Mutating a nanobody against a cyanobacterial zeaxanthin glucosyl transferase

The chosen site on this zeaxanthin glucosyl transferase, from Cyanophyceae, poses a mixed chemical problem. Its strands and loops carry backbone amides that need well-aligned hydrogen-bond partners, while a neighboring helix presents aliphatic side chains that gain from being shielded from water. A binder must accommodate both with the same set of loops. All structures here are computed, and effects on binding are judged from a model's rating of the interface, not from measurement.

Target sequence: MYESVNAAHSRYANLVITHAGMNTVMESLSQAVPMVAIPIAIDQPGIAARIAWTGVGKVVPLSRLGTPMLREAIIEVLTQESYQANAARSQQALQEAGGVSRAVDIIEQAISIGD

Starting nanobody: QVQLQESGGGLVQAGDSLRLSCAASGRTSSIHTMGWFRQAPGKEREFVAASLLVELYADSVKGRFTISRNNAKNTVYLQMNSLKPEDTAVYYCVARAGEIIRLSPRAEFYNYWGQGTQVTVSS

Here is the predicted structure of the unmutated complex.
Amino acid sequence: MYESVNAAHSRYANLVITHAGMNTVMESLSQAVPMVAIPIAIDQPGIAARIAWTGVGKVVPLSRLGTPMLREAIIEVLTQESYQANAARSQQALQEAGGVSRAVDIIEQAISIGD
Amino acid sequence: QVQLQESGGGLVQAGDSLRLSCAASGRTSSIHTMGWFRQAPGKEREFVAASLLVELYADSVKGRFTISRNNAKNTVYLQMNSLKPEDTAVYYCVARAGEIIRLSPRAEFYNYWGQGTQVTVSS
């Protein structure tokens, strides 16, 4: 029988489930919260790929979305300490960049300029 | 808005069991996470359990308490077994509703709170 995640072992364990929209991702990282990303359209697959690469979350493809896969992703993010540690590192980087609003402005300007 | 109403609290002896219930009413269609916090006199609020697709428990209650839900009734339950005097507290039902789905032991991530129900465990 699978047991639920132990909150004391994951004292700051928490997660956000998101479509990998820029604002939600940056807000979650500003709070040092790792995530489960379900990208749908537009720039979300690229953002989700960076979430996976930086280790701040797990990606669940929409084409394979179902309760078992989502449950497994939630358990992984809550129980593997690296996700929280990487989210905390991202939080620090955001603070050094001048906060979520500043970071989003920089990224949006870069997207509109660079192809 | 969402309103949460707890029931099932009371006075019991150590070793007894008790089942708390919490019914959500109002705009319940956006609720995704429900859970329980508790606060003993003179102490900070403490996470007990939360439920989304998985269940999250505090170490102090794991193995003794079980959270469960009836989503059709927008109701969450806390089955409390092998109760101890240190379980004495006001128990608060909590919910997270809205676009951002969160599962967390952090109190600030829950935007709806019940009035609380007293559980007293005497030795």

Residues are numbered sequentially along each chain, not by an antibody scheme. In the starting model, the binder's CDR2 rests Leu53 and Val54 against the target helix bearing Leu70, Ile74 and Ile75, and Glu55 makes a backbone hydrogen bond with target Val5. In CDR3, Ile101 and Leu103 pair through their backbones with target Ile17 and Leu15. Every mutation is made in the binder, and each variant is built on and compared with the reference, the best design up to that point.

1. L53I in CDR2 and P105T in CDR3 together are predicted to boost binding. Ile53 keeps the leucine's contacts with target Leu70 and Ile74 and its backbone hydrogen bond to Arg71, and now also lies against that arginine. Pro105 only rested on target Ala13, whereas Thr105 hydrogen-bonds to the backbone of Ala13 and Arg11. Threonine supplies a hydroxyl and a backbone NH, both absent from proline, which plausibly suits this loop, although the two mutations cannot be credited separately. The variant becomes the reference.

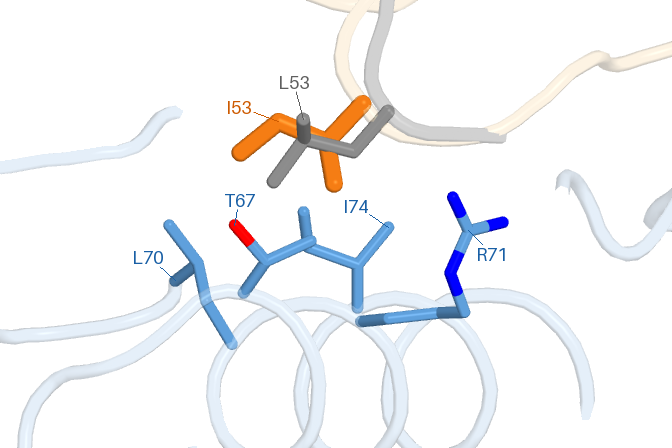
L53I beside target Leu70, Arg71 and Ile74, with the old side chain in gray, the new one in orange and target residues in blue. Only one of the repeated predictions is pictured each time, with dashes for its possible hydrogen bonds; a bond that most other predictions lack is treated as absent in the text.

2. The CDR3 triple mutation I101L, R102Y and S104V is strongly disfavored by the calculation. In the reference, Ile101 lies against target Ile17, Arg102 touches Val16 and hydrogen-bonds to Gln31, and Ser104 hydrogen-bonds to Asn14. The variant cannot be placed reliably, so its contacts are unknown. Valine has no hydroxyl to offer the asparagine and tyrosine is a poor mimic of arginine, but any of the three changes could be responsible. The reference stands.

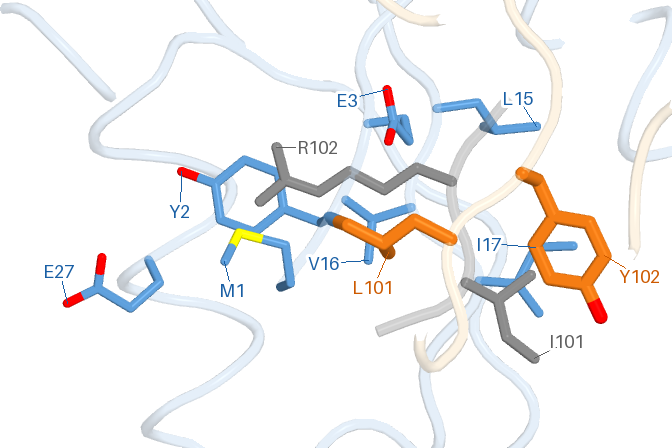
R102Y and I101L near target Leu15, Val16, Ile17 and Glu27.

3. L103Q, in CDR3, underperforms by a wide margin in silico. Leu103 pairs through its backbone with target Leu15. Glutamine could in principle do the same, yet the model finds no dependable binding mode. The side chain sits near target Leu15, Ile74 and Leu78, so a likely inference is that a polar amide is poorly accommodated in these hydrocarbon surroundings. Leucine is retained.

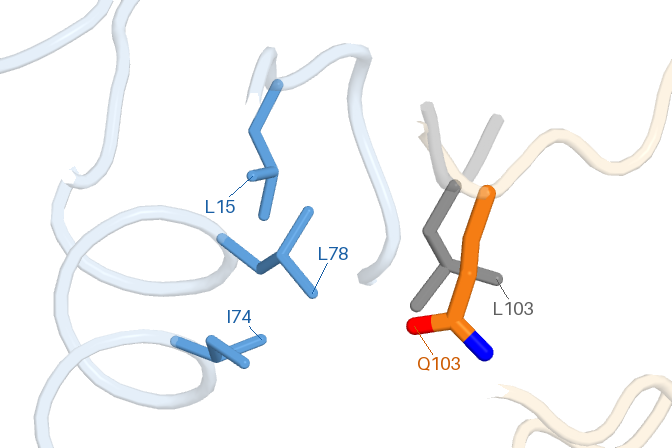
L103Q with target Leu15, Ile74 and Leu78.

4. With D59W in CDR2, the variant is superior by the score. Asp59 hydrogen-bonded to target Asn6 and touched Ala8. Trp59 gives up the hydrogen bond and lies against both residues. A broad, uncharged ring may cover this stretch at a lower desolvation cost than a carboxylate does, so losing a hydrogen bond need not be harmful. The mutation is carried forward.

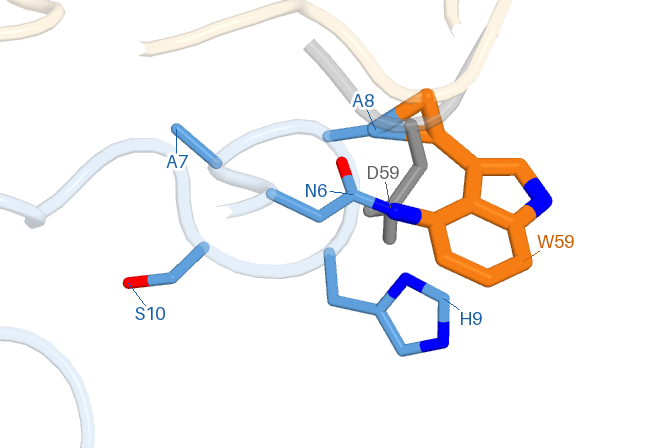
D59W alongside the target segment from Asn6 to Ser10.

5. F109Y, in CDR3, is predicted to be beneficial. Phe109 only grazed target Asn14 and Gln31, while Tyr109 settles against Asn14, a polar neighbor compatible with its hydroxyl. The whole binder also shifts. In CDR2, Glu55 gains a backbone hydrogen bond with target Ala8, Leu56 moves from target Val5 to Ala8, Tyr57 moves from target Ser4 to His9, and Trp59 leaves target Asn6. The advantage may owe as much to this new alignment as to the tyrosine's own contact. This variant is the new reference.

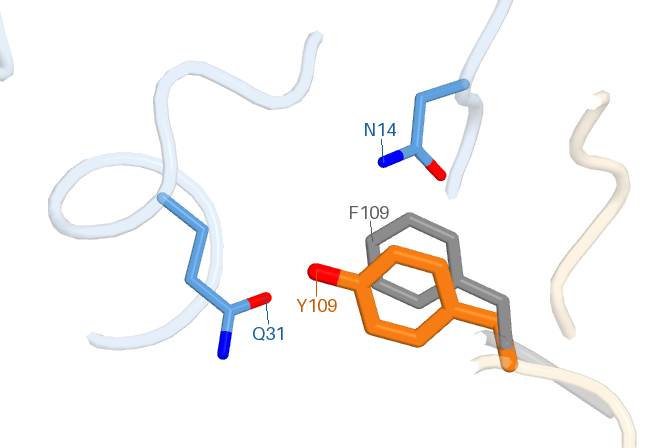
F109Y next to target Asn14 and Gln31.

6. The CDR3 mutation I101K is predicted to diminish binding. Lys101 preserves the backbone hydrogen bond with target Ile17 but loses the isoleucine's side-chain contact with it. Binder Leu52 comes to rest on Ile17 instead, and Leu56 loses touch with target Ala13. In this background, the rearranged nonpolar contacts apparently do not make up for those given up. The reference is unchanged.

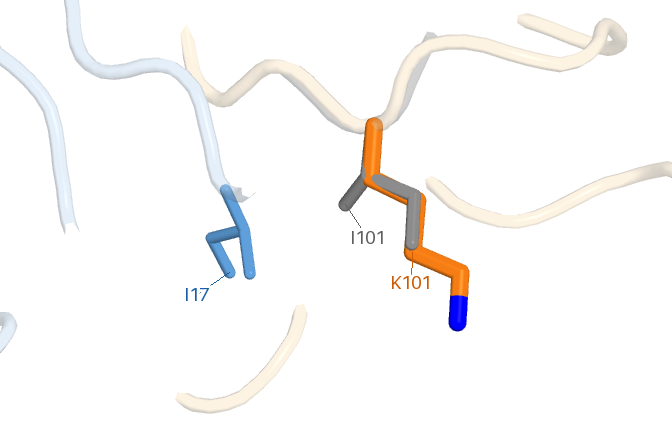
I101K beside target Ile17.

7. Combining R102K, L103I and R106L in CDR3 gives a variant far inferior by the score. Lys102 still touches target Val16 but lacks the arginine's hydrogen bond to Gln31. Ile103 keeps the backbone pairing with target Leu15 and adds a side-chain contact there, and position 106 only skims target Asn14 as either residue. The binder shifts, with CDR2 sliding back toward target Ser4 and Val5 and both Glu55 and Tyr57 losing their backbone bonds to Ala8. That lost pairing may explain the result, though it cannot be traced to one mutation. None is kept.

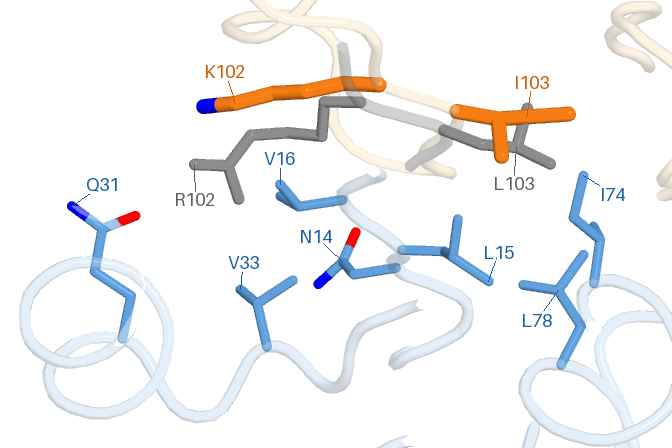
L103I and R102K among target Leu15, Val16, Gln31, Ile74 and Leu78.

8. S104L and T105D, adjacent in CDR3, are predicted to be severely deleterious. In the reference, Ser104 hydrogen-bonds to target Asn14, and both it and Thr105 hydrogen-bond to the backbone of target Ala13. No trustworthy complex emerges for the variant. Neither leucine nor a charged aspartate can donate a side-chain hydrogen bond, so removal of the two hydroxyls is a reasonable explanation. Both mutations are discarded.

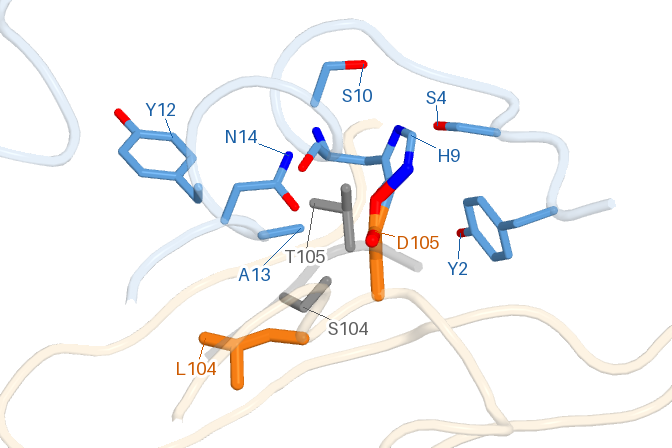
T105D and S104L near target Tyr12, Ala13 and Asn14.

9. The calculation heavily disfavors the CDR3 pair I100L and L103F. Ile100 sat against target Val16, whereas Leu100 makes only glancing contact with Val16 and Thr24. Phe103 retains the backbone bond to target Leu15 and adds ring contacts with Leu15, Ile74 and Leu78. This looks attractive locally, but CDR2 loses its backbone bonds to target Ala8, and Tyr57 parts from target His9. Extra bulk at 103 or a poorer fit at 100 may disturb the alignment of the two loops. The reference stays.

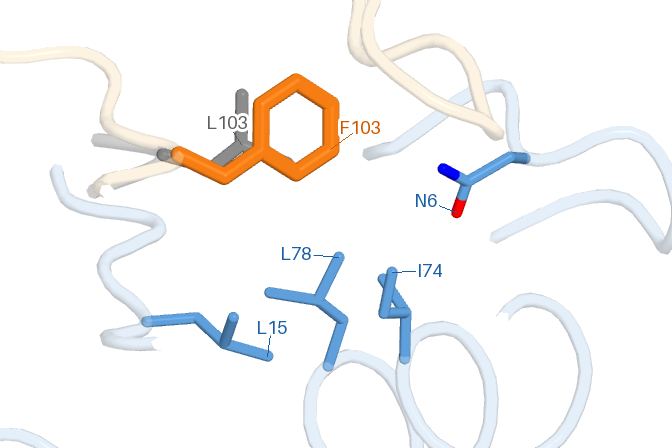
L103F with target Leu15, Ile74 and Leu78.

10. I53T and V54Y in CDR2 are predicted to diminish binding greatly. Ile53 and Val54 together cover target Leu70, Arg71, Ile74 and Ile75, and the variant's position on the target is too uncertain to interpret. Threonine puts a hydroxyl on a largely aliphatic surface, and tyrosine demands much more room than valine. Either could spoil the fit against the helix, and neither is adopted.

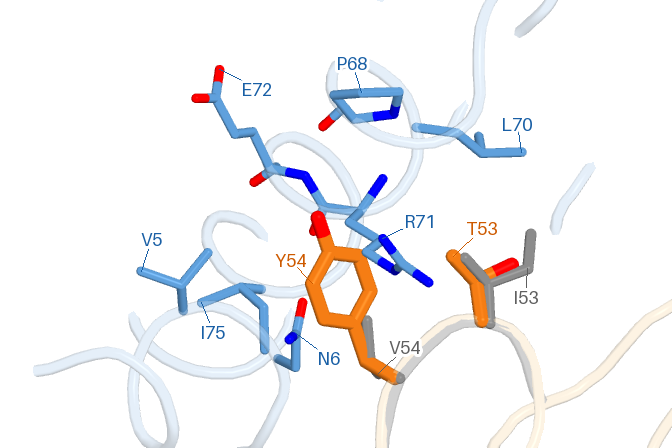
V54Y and I53T, with the variant laid onto the earlier design's pose, near target Leu70, Arg71 and Ile75.

11. S104T, in CDR3, underperforms in silico. Thr104 reproduces the serine's hydrogen bonds to target Ala13 and Asn14, and Thr105 gains one to the backbone of target Arg11. The local contacts therefore do not explain the decline. The losses are in CDR2, where Glu55, Leu56 and Tyr57 give up interactions with target Ala8, suggesting that in this background the added methyl group affects how the whole binder sits. The reference keeps serine.

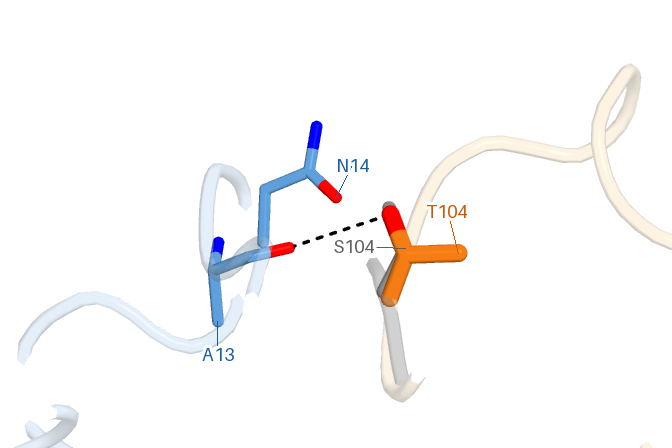
S104T beside target Ala13 and Asn14.

12. A variant carrying I53W in CDR2 with T105I and Y109R in CDR3 is markedly inferior by the score. It yields no credible arrangement with the target. Tryptophan may be too large for the place Ile53 occupies on the target helix, isoleucine lacks the hydroxyl that Thr105 offers to target Ala13, and arginine substitutes a charge for the ring lying on target Asn14. Their separate effects are unknown, and the reference is retained.

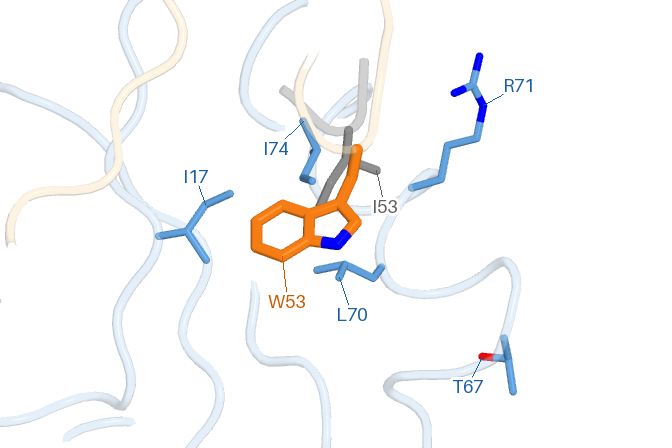
I53W near target Leu70, Arg71 and Ile74.

13. I100V, I101K and S104T, all in CDR3, together outperform the reference in silico. Val100 maintains the contact with target Val16 using a smaller side chain. Lys101 again keeps only the backbone bond to target Ile17, with Leu52 moving against that residue, and Thr104 preserves the hydrogen bonds to target Ala13 and Asn14. Tyr109 loses its contact with Asn14, but CDR2 stays paired with target Ala8.

The contacts offer no clear source for the gain. I101K and S104T were each disfavored alone, so the effects of mutations can depend on their neighbors. Valine may leave the loop room to accommodate the other two, but I100V is not tested by itself. All three enter the reference.

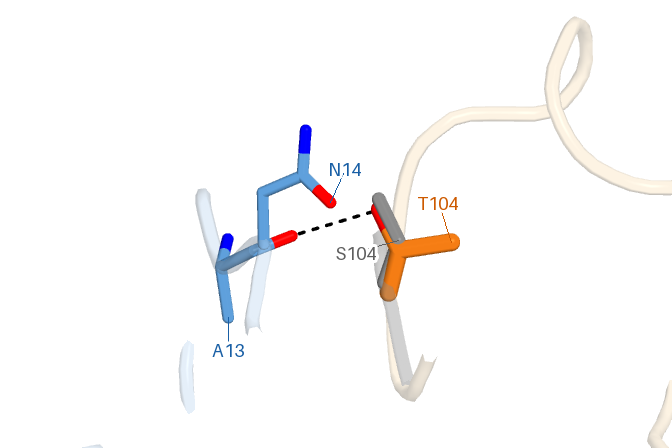
S104T in this variant, with target Ala13 and Asn14.

14. I53V and W59L in CDR2, joined by T104P in CDR3, are predicted to be highly deleterious. The model cannot settle on a placement for this variant. Valine shortens the side chain facing target Leu70 and Ile74, and leucine removes the ring that now lies on target His9 and Ser10. Proline eliminates the hydroxyl serving target Ala13 and Asn14 and also constrains the backbone. Each is a possible cause, and the set is dropped.

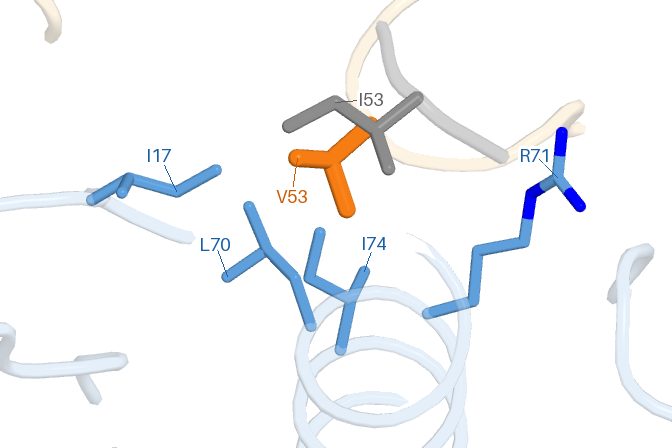
I53V, with the variant laid onto the earlier design's pose, near target Ile17, Leu70, Arg71 and Ile74.

15. The CDR2 pair Y57Q and W59F is predicted to be neutral. Gln57 retains the backbone bonds with target Ala8 and Ser10, and exchanges the tyrosine's contacts with Ala7 and His9 for a hydrogen bond to His9. Phe59 only brushes target Ser10, where tryptophan covered both His9 and Ser10. The new hydrogen bond may offset the lost surface, or backbone pairing may matter more here than either side chain. With no advantage shown, the reference remains.

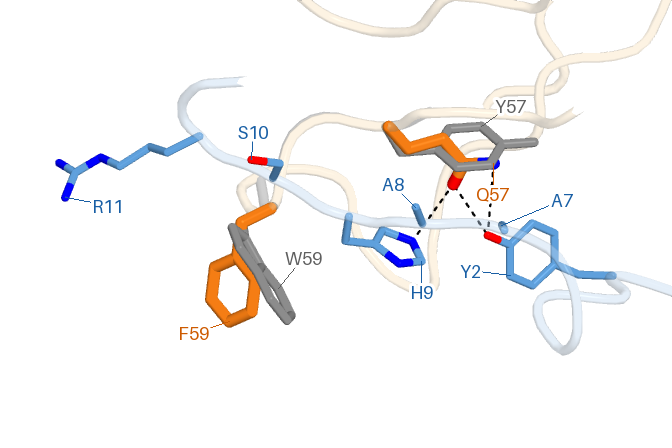
Y57Q and W59F along the target segment from Ala7 to Arg11.

16. V100F, in CDR3, is sharply disfavored by the calculation. Phe100 keeps the valine's contact with target Val16 and reaches Thr24, but the binder shifts. CDR2 slips toward target Ser4, Val5 and Asn6, and Glu55 loses its backbone bond with Ala8. The ring seems too bulky to fit without displacing the binder, at a cost its added contact does not repay. Valine is kept.

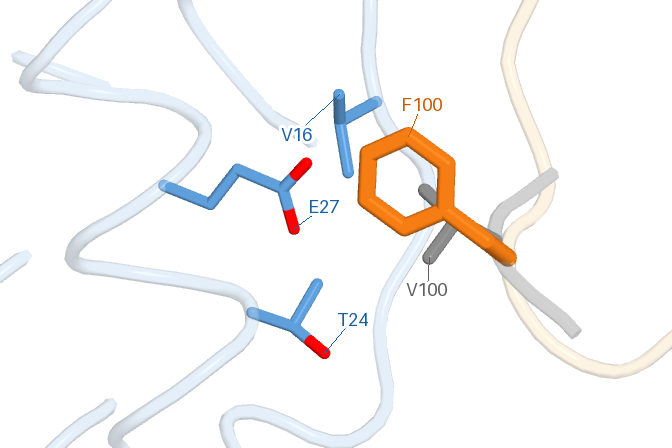
V100F with target Val16, Thr24 and Glu27.

The best design is variant 13, which carries L53I, D59W, I100V, I101K, S104T, P105T and F109Y. It is far superior to the starting nanobody by the score, and its interface is modelled with confidence.

Final sequence: QVQLQESGGGLVQAGDSLRLSCAASGRTSSIHTMGWFRQAPGKEREFVAASLIVELYAWSVKGRFTISRNNAKNTVYLQMNSLKPEDTAVYYCVARAGEVKRLTTRAEYYNYWGQGTQVTVSS

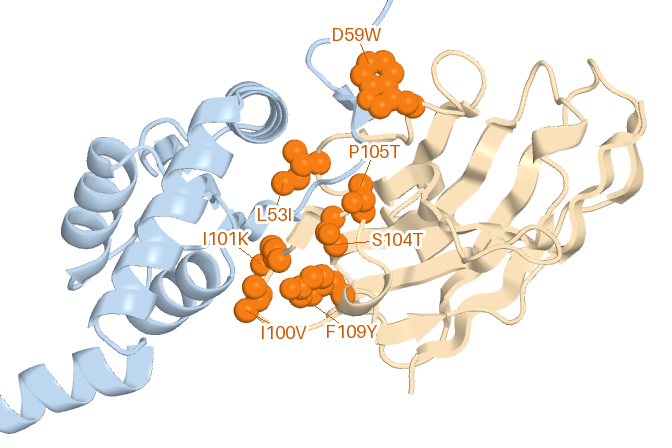
The whole final complex, with the target in pale blue, the binder in pale orange and the side chains that differ from the start as orange spheres.

For this target, the predictions favor a binder that holds two stretches of backbone pairing at once. Binder positions 55 and 57 pair with target Asn6, Ala8 and Ser10, while positions 101, 103 and 105 pair with target Ile17, Leu15 and Ala13. Every variant that loses backbone bonds to Ala8 is disfavored, even when it adds contacts elsewhere.

Around that pairing, the calculations favor modest aliphatic side chains: isoleucine at 53 and valine at 54 against the target helix, valine at 100 against target Val16, and leucine at 103. Small hydroxyl-bearing residues suit 104 and 105, beside target Ala13 and Asn14, and every reference keeps Arg102 against target Val16. Tryptophan is preferred to aspartate at 59, although phenylalanine there with glutamine at 57 does about as well. Tyrosine is preferred to phenylalanine at 109, though its contact does not persist. Lys101 and Thr104 are favored only in combination with each other and Val100.

The clearest things to avoid are a polar amide at 103 and an aromatic ring at 100. Bulky or polar replacements at 53 and 54, other substitutes for Leu103 and removal of the hydroxyls at 104 and 105 also fare badly in the predictions, but only in variants with several mutations, so those warnings are less certain.